The target is the small CPxCG-related zinc finger protein from Halalkalicoccus.

Target sequence: MPTYALTPIEDLGIEIDRDDPEITILVGEPDMESFVEGGGDTTYVCGDCGATILKDVERGAIGNLGFECIGCGTVLYLPAHDD

Starting antibody Fv, with heavy chain (HC) and light chain (LC) each numbered sequentially: VH: EVKLHQSGAELVNPGASVKISCKAPGYTFTNKNIEWVKQRPGHGLEWIGEIDLKNGKANYNEKFKDKATFTADTSSNTAYMQLSSLTSDDSAVYYCAKGSFHYWGQGTTVTVSS VL: DIELTQSPSSMYASLGERVTITCKASQDIMGILNWFQQKPGKSPKTLIYHTDKLMDGVPSRFSGSGSGQDYSLIISSLEFEDMGIYYCLQIFLFPRTFGGGTKLELK

Here is the predicted structure of the unmutated complex.
Amino acid sequence: MPTYALTPIEDLGIEIDRDDPEITILVGEPDMESFVEGGGDTTYVCGDCGATILKDVERGAIGNLGFECIGCGTVLYLPAHDD
Amino acid sequence: EVKLHQSGAELVNPGASVKISCKAPGYTFTNKNIEWVKQRPGHGLEWIGEIDLKNGKANYNEKFKDKATFTADTSSNTAYMQLSSLTSDDSAVYYCAKGSFHYWGQGTTVTVSS
Amino acid sequence: DIELTQSPSSMYASLGERVTITCKASQDIMGILNWFQQKPGKSPKTLIYHTDKLMDGVPSRFSGSGSGQDYSLIISSLEFEDMGIYYCLQIFLFPRTFGGGTKLELK
């Protein structure tokens, strides 16, 4: 059951244009445990704080999306492919 | 504004291949993916897949994995889609898009002679 | 694959009328849904991204709303230039999928 750490978007050299963002960033609700759960065996956690972002999802089904970490607020990036 | 420029219309024979280009002019986007979409009457719009212009990696809709091949020229910000073994079902308008579909190309009409 | 069902498939409306077009997803898509317009013989033009955010240059009479599986595009006061076909598009899961379109015609 693989677990992968998502990299903060700023550490990837990706700039966010809030006025016309090309990358969609999901922002979680308070007390949310993860953005998505189920459908596979792969878990993604925040690379800064370890909070669960996506739990037991199908690897490769979700990508080219940003996630604001529900634990620490760091904006994380999930690419379309495993690099 | 941002404009994606696609190659011109193609009239081709069944069984042939065609290669469509999509040029993103010199502006660097944070999302470097080029999306490819097929549109024809009665079938709506279909996502063919995407290619990352930075590293050349492609992600295909399973439906099109044996039909389309993506390549990219990172130095010219140009993506390519090759369609192989053409049939009349491949006659359509093909679009590229960028920035999570914020910006679209003008379309390339492919007509496969019957 | 996520199915997007647009309603209605076509409609007639008068200038100045409020128009609502809906898009229903077969599962939760977390608000990651775009709306685009296509006029005959033209390329698509994205109007709204991420449920309710307007692209630059899109008139304020366009708005979007929704969450989970249910999304709407609203034109508050229809203008002649708004005729065309409207599509929803989800970018949450691969493969990306499109609604069947809503053709908006002048009454």

All structures and binding outcomes here are computational predictions, and none has been measured.

## Step 1: HC 33 and LC 49

Engineered into the starting design, our first reference, HC Asn33 to Asp and LC Tyr49 to Gly loosen predicted binding. HC Asn33 hydrogen-bonds to target Asn64, and LC Tyr49 rests against target Pro21. The variant cannot be placed reliably, but Asp lacks the amide donor and Gly lacks the ring, so either change could be costly.

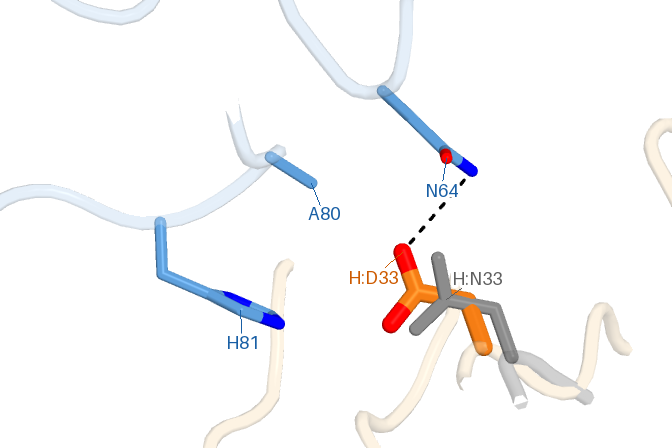
HC Asn33 to Asp is shown near target Asn64, Ala80 and His81, with the old side chain gray, the new one orange and target residues blue. Dashes in these pictures mark polar contacts in a single prediction; only those that persist from model to model count as bonds in the text.

## Step 2: HC 33 and LC 92

After HC Asn33 to Phe and LC Phe92 to Asn, predicted affinity is much lower. No dependable pose emerges. The first mutation removes a hydrogen-bond partner for target Asn64, while the second replaces a hydrophobic ring touching target Val36 with a polar amide. Both may mismatch their surroundings.

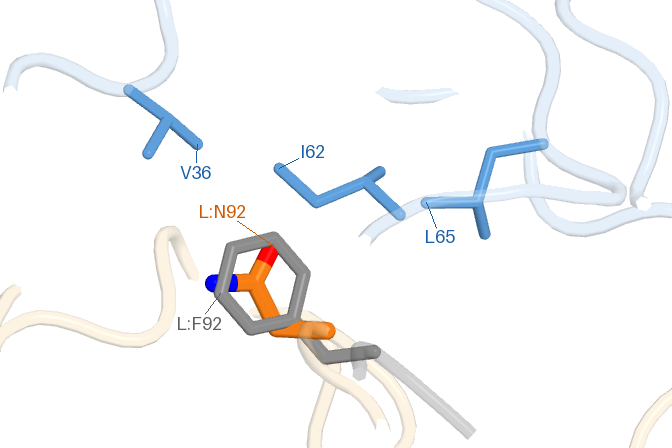
LC Phe92 to Asn is shown with target Val36, Ile62 and Leu65.

## Step 3: HC 57 and LC 94

Here we evaluate HC Lys57 to Arg with LC Phe94 to Met, and the result is a looser predicted binder than the reference. HC Lys57 forms a salt bridge with target Asp83, and LC Phe94 lies against target Ala61, Ile62, Gly63 and Ala80. The new contacts are uncertain. Since Arg keeps the charge, the missing ring is the more plausible cause.

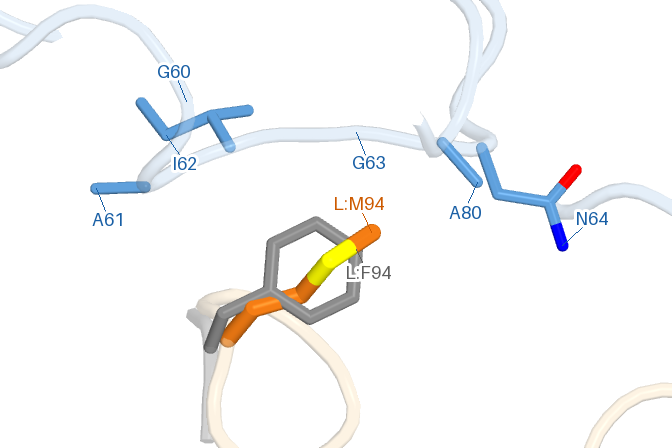
LC Phe94 to Met is shown beside target Gly60 through Asn64 and Ala80.

## Step 4: HC 102 and LC 92

Introducing HC His102 to Lys and LC Phe92 to Pro weakens computed binding. In the reference, HC His102 hydrogen-bonds to the backbone of target Pro21. The variant's pose is unresolved, but that bond may be lost, and Pro both removes the ring from target Val36 and restricts the loop backbone.

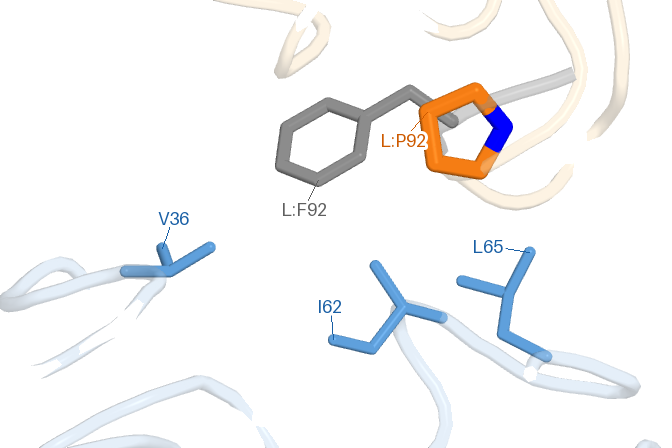
LC Phe92 to Pro is shown with target Val36, Ile62 and Leu65.

## Step 5: LC 32 and LC 91

With LC Ile32 to Trp and LC Ile91 to Arg, expected affinity falls sharply. LC Ile32 fits against target Thr24, Leu26 and Leu65, while LC Ile91 only grazes that Leu65. Without a trustworthy pose, we can only infer that this largely hydrophobic patch resists the bulk, the charge or both.

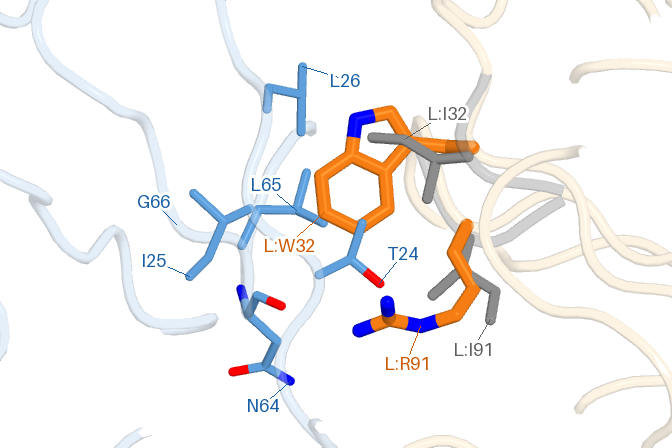
LC Ile32 to Trp and LC Ile91 to Arg are overlaid on the reference pose near target Thr24, Leu26 and Leu65.

## Step 6: HC 29 and HC 57

Testing HC Phe29 to Met with HC Lys57 to Gly gives a binder predicted to be about as tight as the reference. HC Met29 keeps the contact with target Glu22. HC Gly57 gives up the salt bridge to target Asp83 and scarcely reaches target His81, which suggests that the bridge is dispensable. Elsewhere, HC Asn31 gains contact with target Ile23, while hydrogen bonds to target Asn64 and Pro21 disappear. Neither mutation is kept.

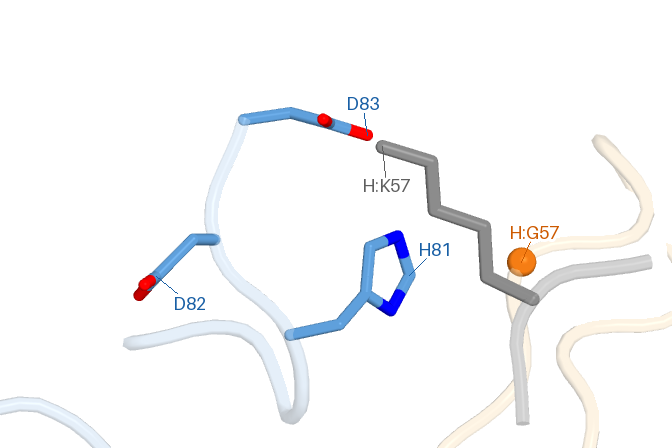
HC Lys57 to Gly is shown beside target His81, Asp82 and Asp83.

## Step 7: HC 31 and LC 93

Built into the reference, HC Asn31 to Ser and LC Leu93 to Glu loosen modelled binding. The original residues touch target Glu22 and Ile62, respectively. The new arrangement is uncertain, but Ser has less reach, and a carboxylate is probably a poor neighbour for the hydrocarbon side chain of target Ile62.

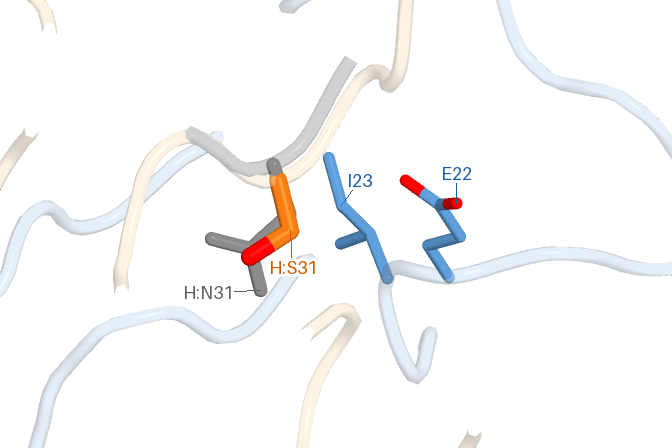
HC Asn31 to Ser is overlaid on the reference pose near target Glu22 and Ile23.

## Step 8: HC 99 and LC 96

After HC Gly99 to Arg and LC Arg96 to Gly, computed affinity is lower. HC Gly99 just brushes target Glu22, and LC Arg96 hydrogen-bonds to the backbone of target Gly63. No reliable complex is predicted. A large Arg may crowd the HC loop despite the nearby acid, or the new Gly may leave the LC loop poorly supported.

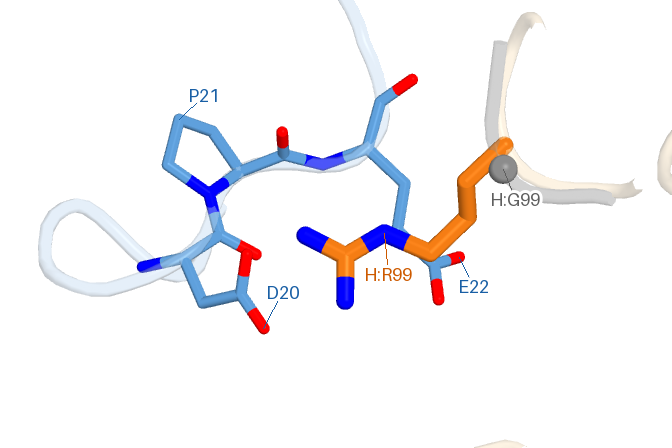
HC Gly99 to Arg is overlaid on the reference pose near target Asp20, Pro21 and Glu22.

## Step 9: HC 100 and LC 96

The pair under evaluation is HC Ser100 to Tyr and LC Arg96 to His, and predicted binding roughly matches the reference. HC Tyr100 trades a hydrogen bond to the target Glu22 backbone for packing against target Glu22, Thr24 and Asn64. LC His96 loses the bond to target Gly63 and finds no stable replacement. Gains and losses may cancel, and the reference stays unchanged.

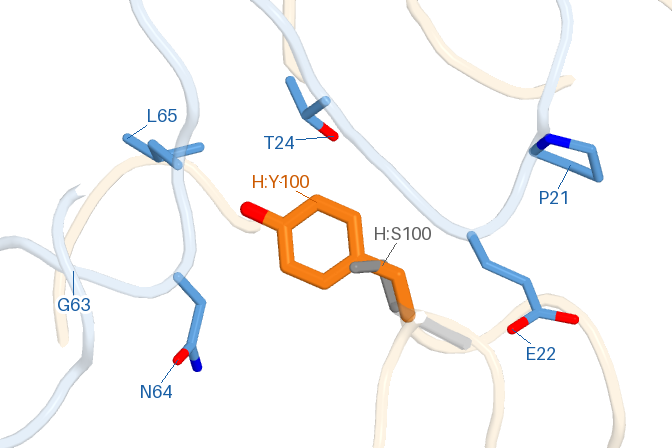
HC Ser100 to Tyr is shown with target Glu22, Thr24 and Asn64.

## Step 10: HC 103

Engineered into the reference, HC Tyr103 to Glu tightens predicted binding. The Tyr hydrogen-bonds to target Asp20 and touches target Glu22, whereas the Glu makes no lasting target contact, so its own contacts do not explain the gain.

The benefit may be indirect. HC Lys98 now forms a salt bridge with target Glu22, and HC Ser100 moves its hydrogen bond to the target Pro21 backbone, although HC His102 and LC Arg96 lose their bonds. This variant becomes the reference.

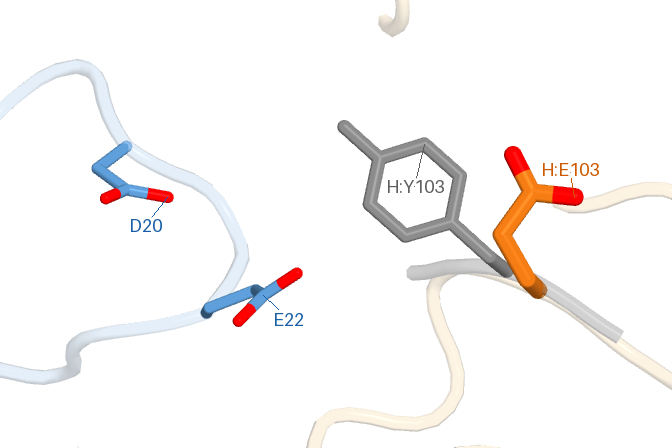
HC Tyr103 to Glu is shown beside target Asp20 and Glu22.

## Step 11: HC 33 and LC 92

Following HC Asn33 to Met and LC Phe92 to Ser, modelled affinity is far lower. In the current reference, HC Asn33 hardly meets target Asn64, but LC Phe92 nestles among target Leu26, Val36, Ile62 and Leu65. The variant has no dependable pose, though a small, polar Ser would likely leave that hydrophobic patch uncovered.

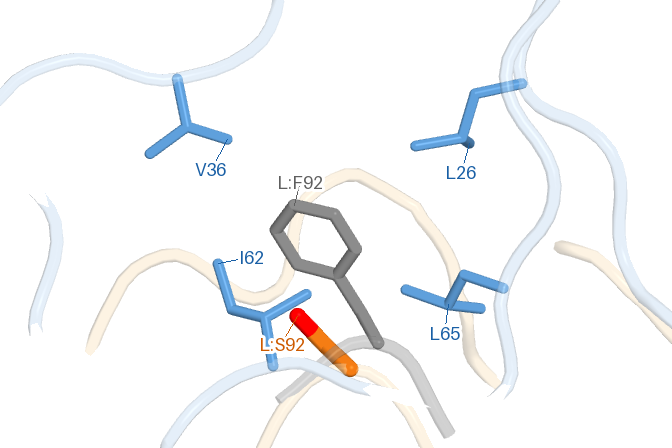
LC Phe92 to Ser is shown with target Leu26, Val36, Ile62 and Leu65.

## Step 12: LC 94

We evaluate LC Phe94 to Leu alone, and it gives a much looser predicted binder. The Phe covers target Ala61, Ile62, Gly63 and Ala80, and its backbone hydrogen-bonds to that of target Ala61. The Leu variant cannot be placed with confidence. Hydrophobicity alone appears insufficient here, perhaps because a flat ring fits these mostly small residues better than a branched chain does.

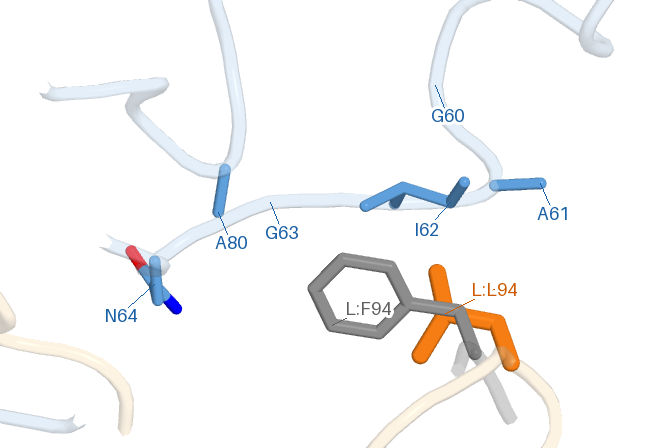
LC Phe94 to Leu is shown beside target Gly60 through Asn64 and Ala80.

## Step 13: HC 30 and LC 32

Added to the reference, HC Thr30 to Lys and LC Ile32 to Val greatly strengthen predicted binding. HC Lys30 retains the contacts Thr makes with target Ile14 and Ile23. It adds a salt bridge to target Asp20, a hydrogen bond to the target Glu15 backbone, and another from its own backbone to target Glu22. A long aliphatic stem with a positive tip seems well suited to this mixed hydrophobic and acidic loop.

LC Val32 still touches target Thr24 and Leu26. Elsewhere, LC Arg96 regains its bond to target Gly63, and the HC Lys98 salt bridge disappears. The contacts point toward HC Lys30, but neither mutation is tested alone. Both are carried forward.

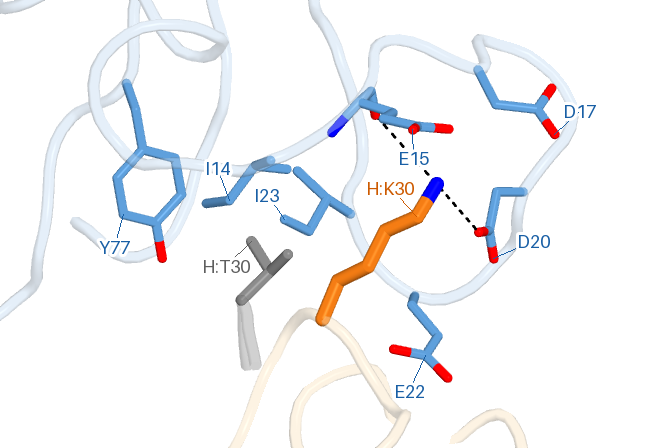
HC Thr30 to Lys is shown with target Ile14, Glu15, Asp20, Glu22 and Ile23.

## Step 14: HC 100 and LC 49

After HC Ser100 to Lys and LC Tyr49 to Val, expected affinity is much lower. HC Ser100 hydrogen-bonds to the target Pro21 backbone, while LC Tyr49 lies along target Asp19 through Pro21 and bonds to the backbone of that Asp19. The new pose is uncertain. Val cannot reproduce the reach or hydroxyl of Tyr, and Lys may fit poorly even beside an acidic loop.

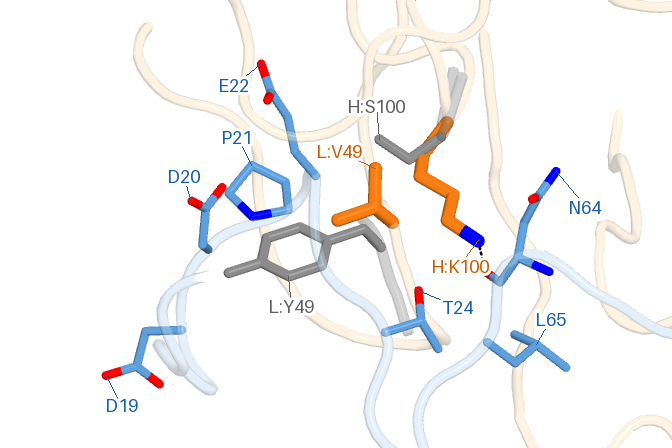
HC Ser100 to Lys and LC Tyr49 to Val are shown near target Asp19 through Glu22.

## Step 15: LC 91 and LC 94

Testing LC Ile91 to Thr with LC Phe94 to Ile yields a weaker predicted binder than the reference. LC position 91 makes only marginal contact either way. LC Ile94 preserves the backbone hydrogen bond to target Ala61 but loses the packing made by the ring. Other contacts also shift, yet the result agrees with a preference for Phe here.

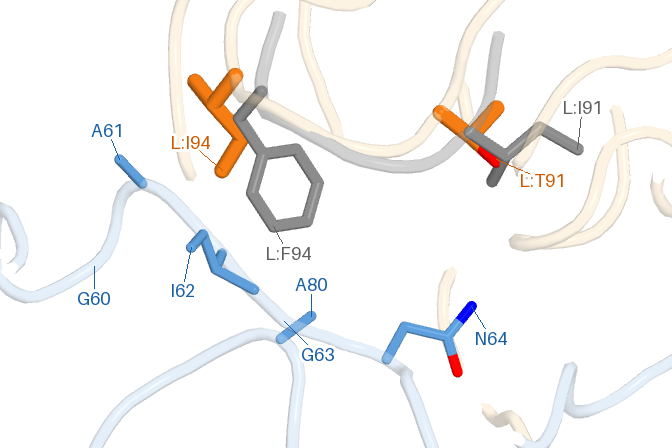
LC Phe94 to Ile and LC Ile91 to Thr are shown beside target Gly60 through Asn64 and Ala80.

## Step 16: HC 33 and HC 100

Introducing HC Asn33 to Tyr and HC Ser100 to Tyr greatly loosens computed binding. HC Tyr33 gains packing and hydrogen bonds at target Ala80 and His81, and HC Tyr100 bonds to the backbone of target Thr24 and Asn64 instead of Pro21. Meanwhile, HC Lys30 loses contact with target Ile23, and HC Asn31 loses its bonds to target Glu22.

The rings may displace the neighbouring loop, though the contacts do not fully explain so large a loss. New contacts alone do not guarantee better predicted affinity.

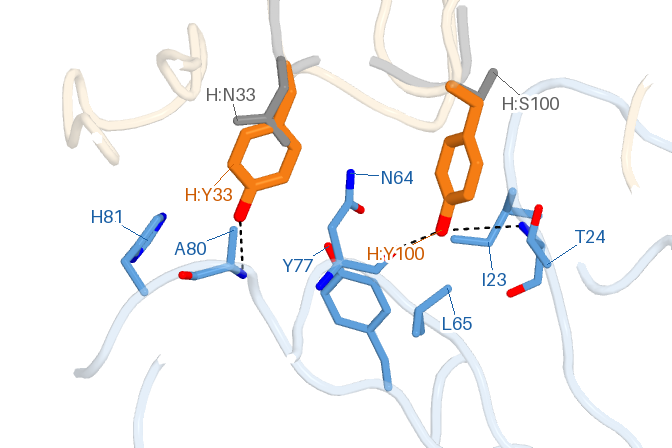
HC Ser100 to Tyr and HC Asn33 to Tyr are shown with target Ile23, Thr24, Asn64, Ala80 and His81.

## Step 17: LC 30 and LC 93

With LC Met30 to Leu and LC Leu93 to Tyr, predicted affinity is higher. Where Met touches target Leu26, LC Leu30 also reaches target Phe35 and Val36. LC Tyr93 keeps the contact with target Ile62 and adds Ala61, while neighbouring LC Phe92 gains target Leu65 and Phe67. Fuller coverage of this hydrophobic surface probably helps, though we cannot divide the credit. Both mutations enter the reference.

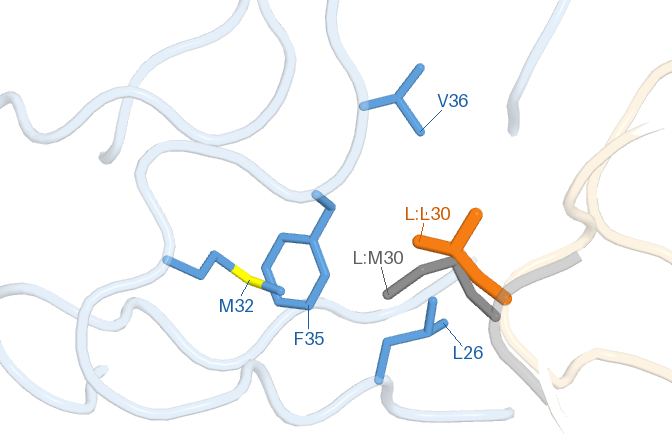
LC Met30 to Leu is shown with target Leu26, Met32, Phe35 and Val36.

## Step 18: LC 92 and LC 93

Here we evaluate LC Phe92 to Tyr with LC Tyr93 to Glu, and the result is a far looser predicted binder. LC Phe92 sits among target Leu26, Val36, Ile62, Leu65 and Phe67, and LC Tyr93 covers target Ala61 and Ile62. No reliable pose results, but burying a hydroxyl or carboxylate here would likely cost hydration without supplying a polar partner.

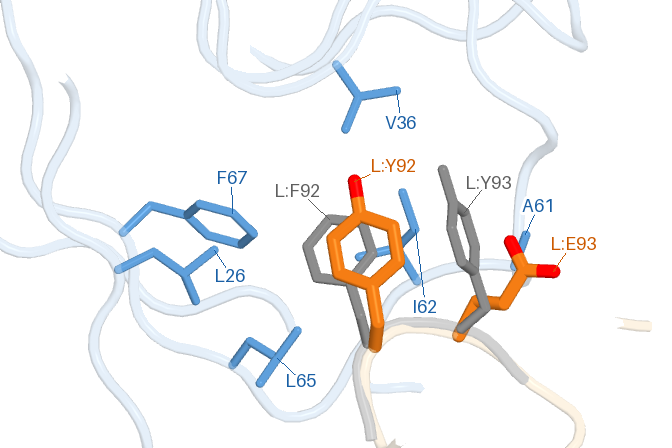
LC Phe92 to Tyr and LC Tyr93 to Glu are overlaid on the reference pose near target Leu26, Val36, Ala61, Ile62, Leu65 and Phe67.

## What the predictions favor

The best design comes from step 17 and is predicted to bind far more tightly than the start. It carries HC Thr30 to Lys, HC Tyr103 to Glu, LC Met30 to Leu, LC Ile32 to Val and LC Leu93 to Tyr.

Final sequence: VH: EVKLHQSGAELVNPGASVKISCKAPGYTFKNKNIEWVKQRPGHGLEWIGEIDLKNGKANYNEKFKDKATFTADTSSNTAYMQLSSLTSDDSAVYYCAKGSFHEWGQGTTVTVSS VL: DIELTQSPSSMYASLGERVTITCKASQDILGVLNWFQQKPGKSPKTLIYHTDKLMDGVPSRFSGSGSGQDYSLIISSLEFEDMGIYYCLQIFYFPRTFGGGTKLELK

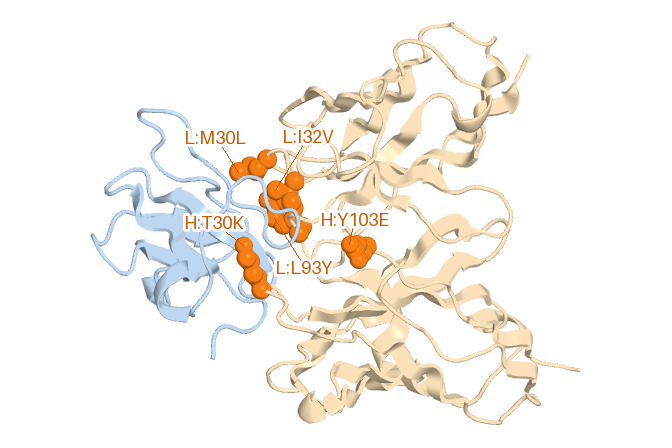
The final complex shows the target in pale blue and the binder in pale orange, with side chains that differ from the start as orange spheres.

On the target's hydrophobic surface, the predictions favor aliphatic side chains at LC 30 and 32 beside an aromatic run of LC Phe92, Tyr93 and Phe94. The evidence is cleanest for LC Phe94, which is replaced on its own. Every variant replacing LC Phe92 or putting Glu at LC 93 also fares worse, though always with a second mutation.

At the target's acidic loop, they favor the reach and positive charge of HC Lys30, with HC Asn31, HC Ser100 and LC Tyr49 supplying hydrogen bonds to the target backbone. Glu is preferred to Tyr at HC 103, apparently indirectly, while the salt bridge to target Asp83 seems optional.

The paired mutations argue for keeping HC Asn33 and against shrinking LC Tyr49, crowding LC 32 and 91, or placing long cations at HC 99 and 100. Overall, the predictions favor closely fitted nonpolar side chains over the hydrophobic patch, and positive charge where it has room to reach an acidic partner.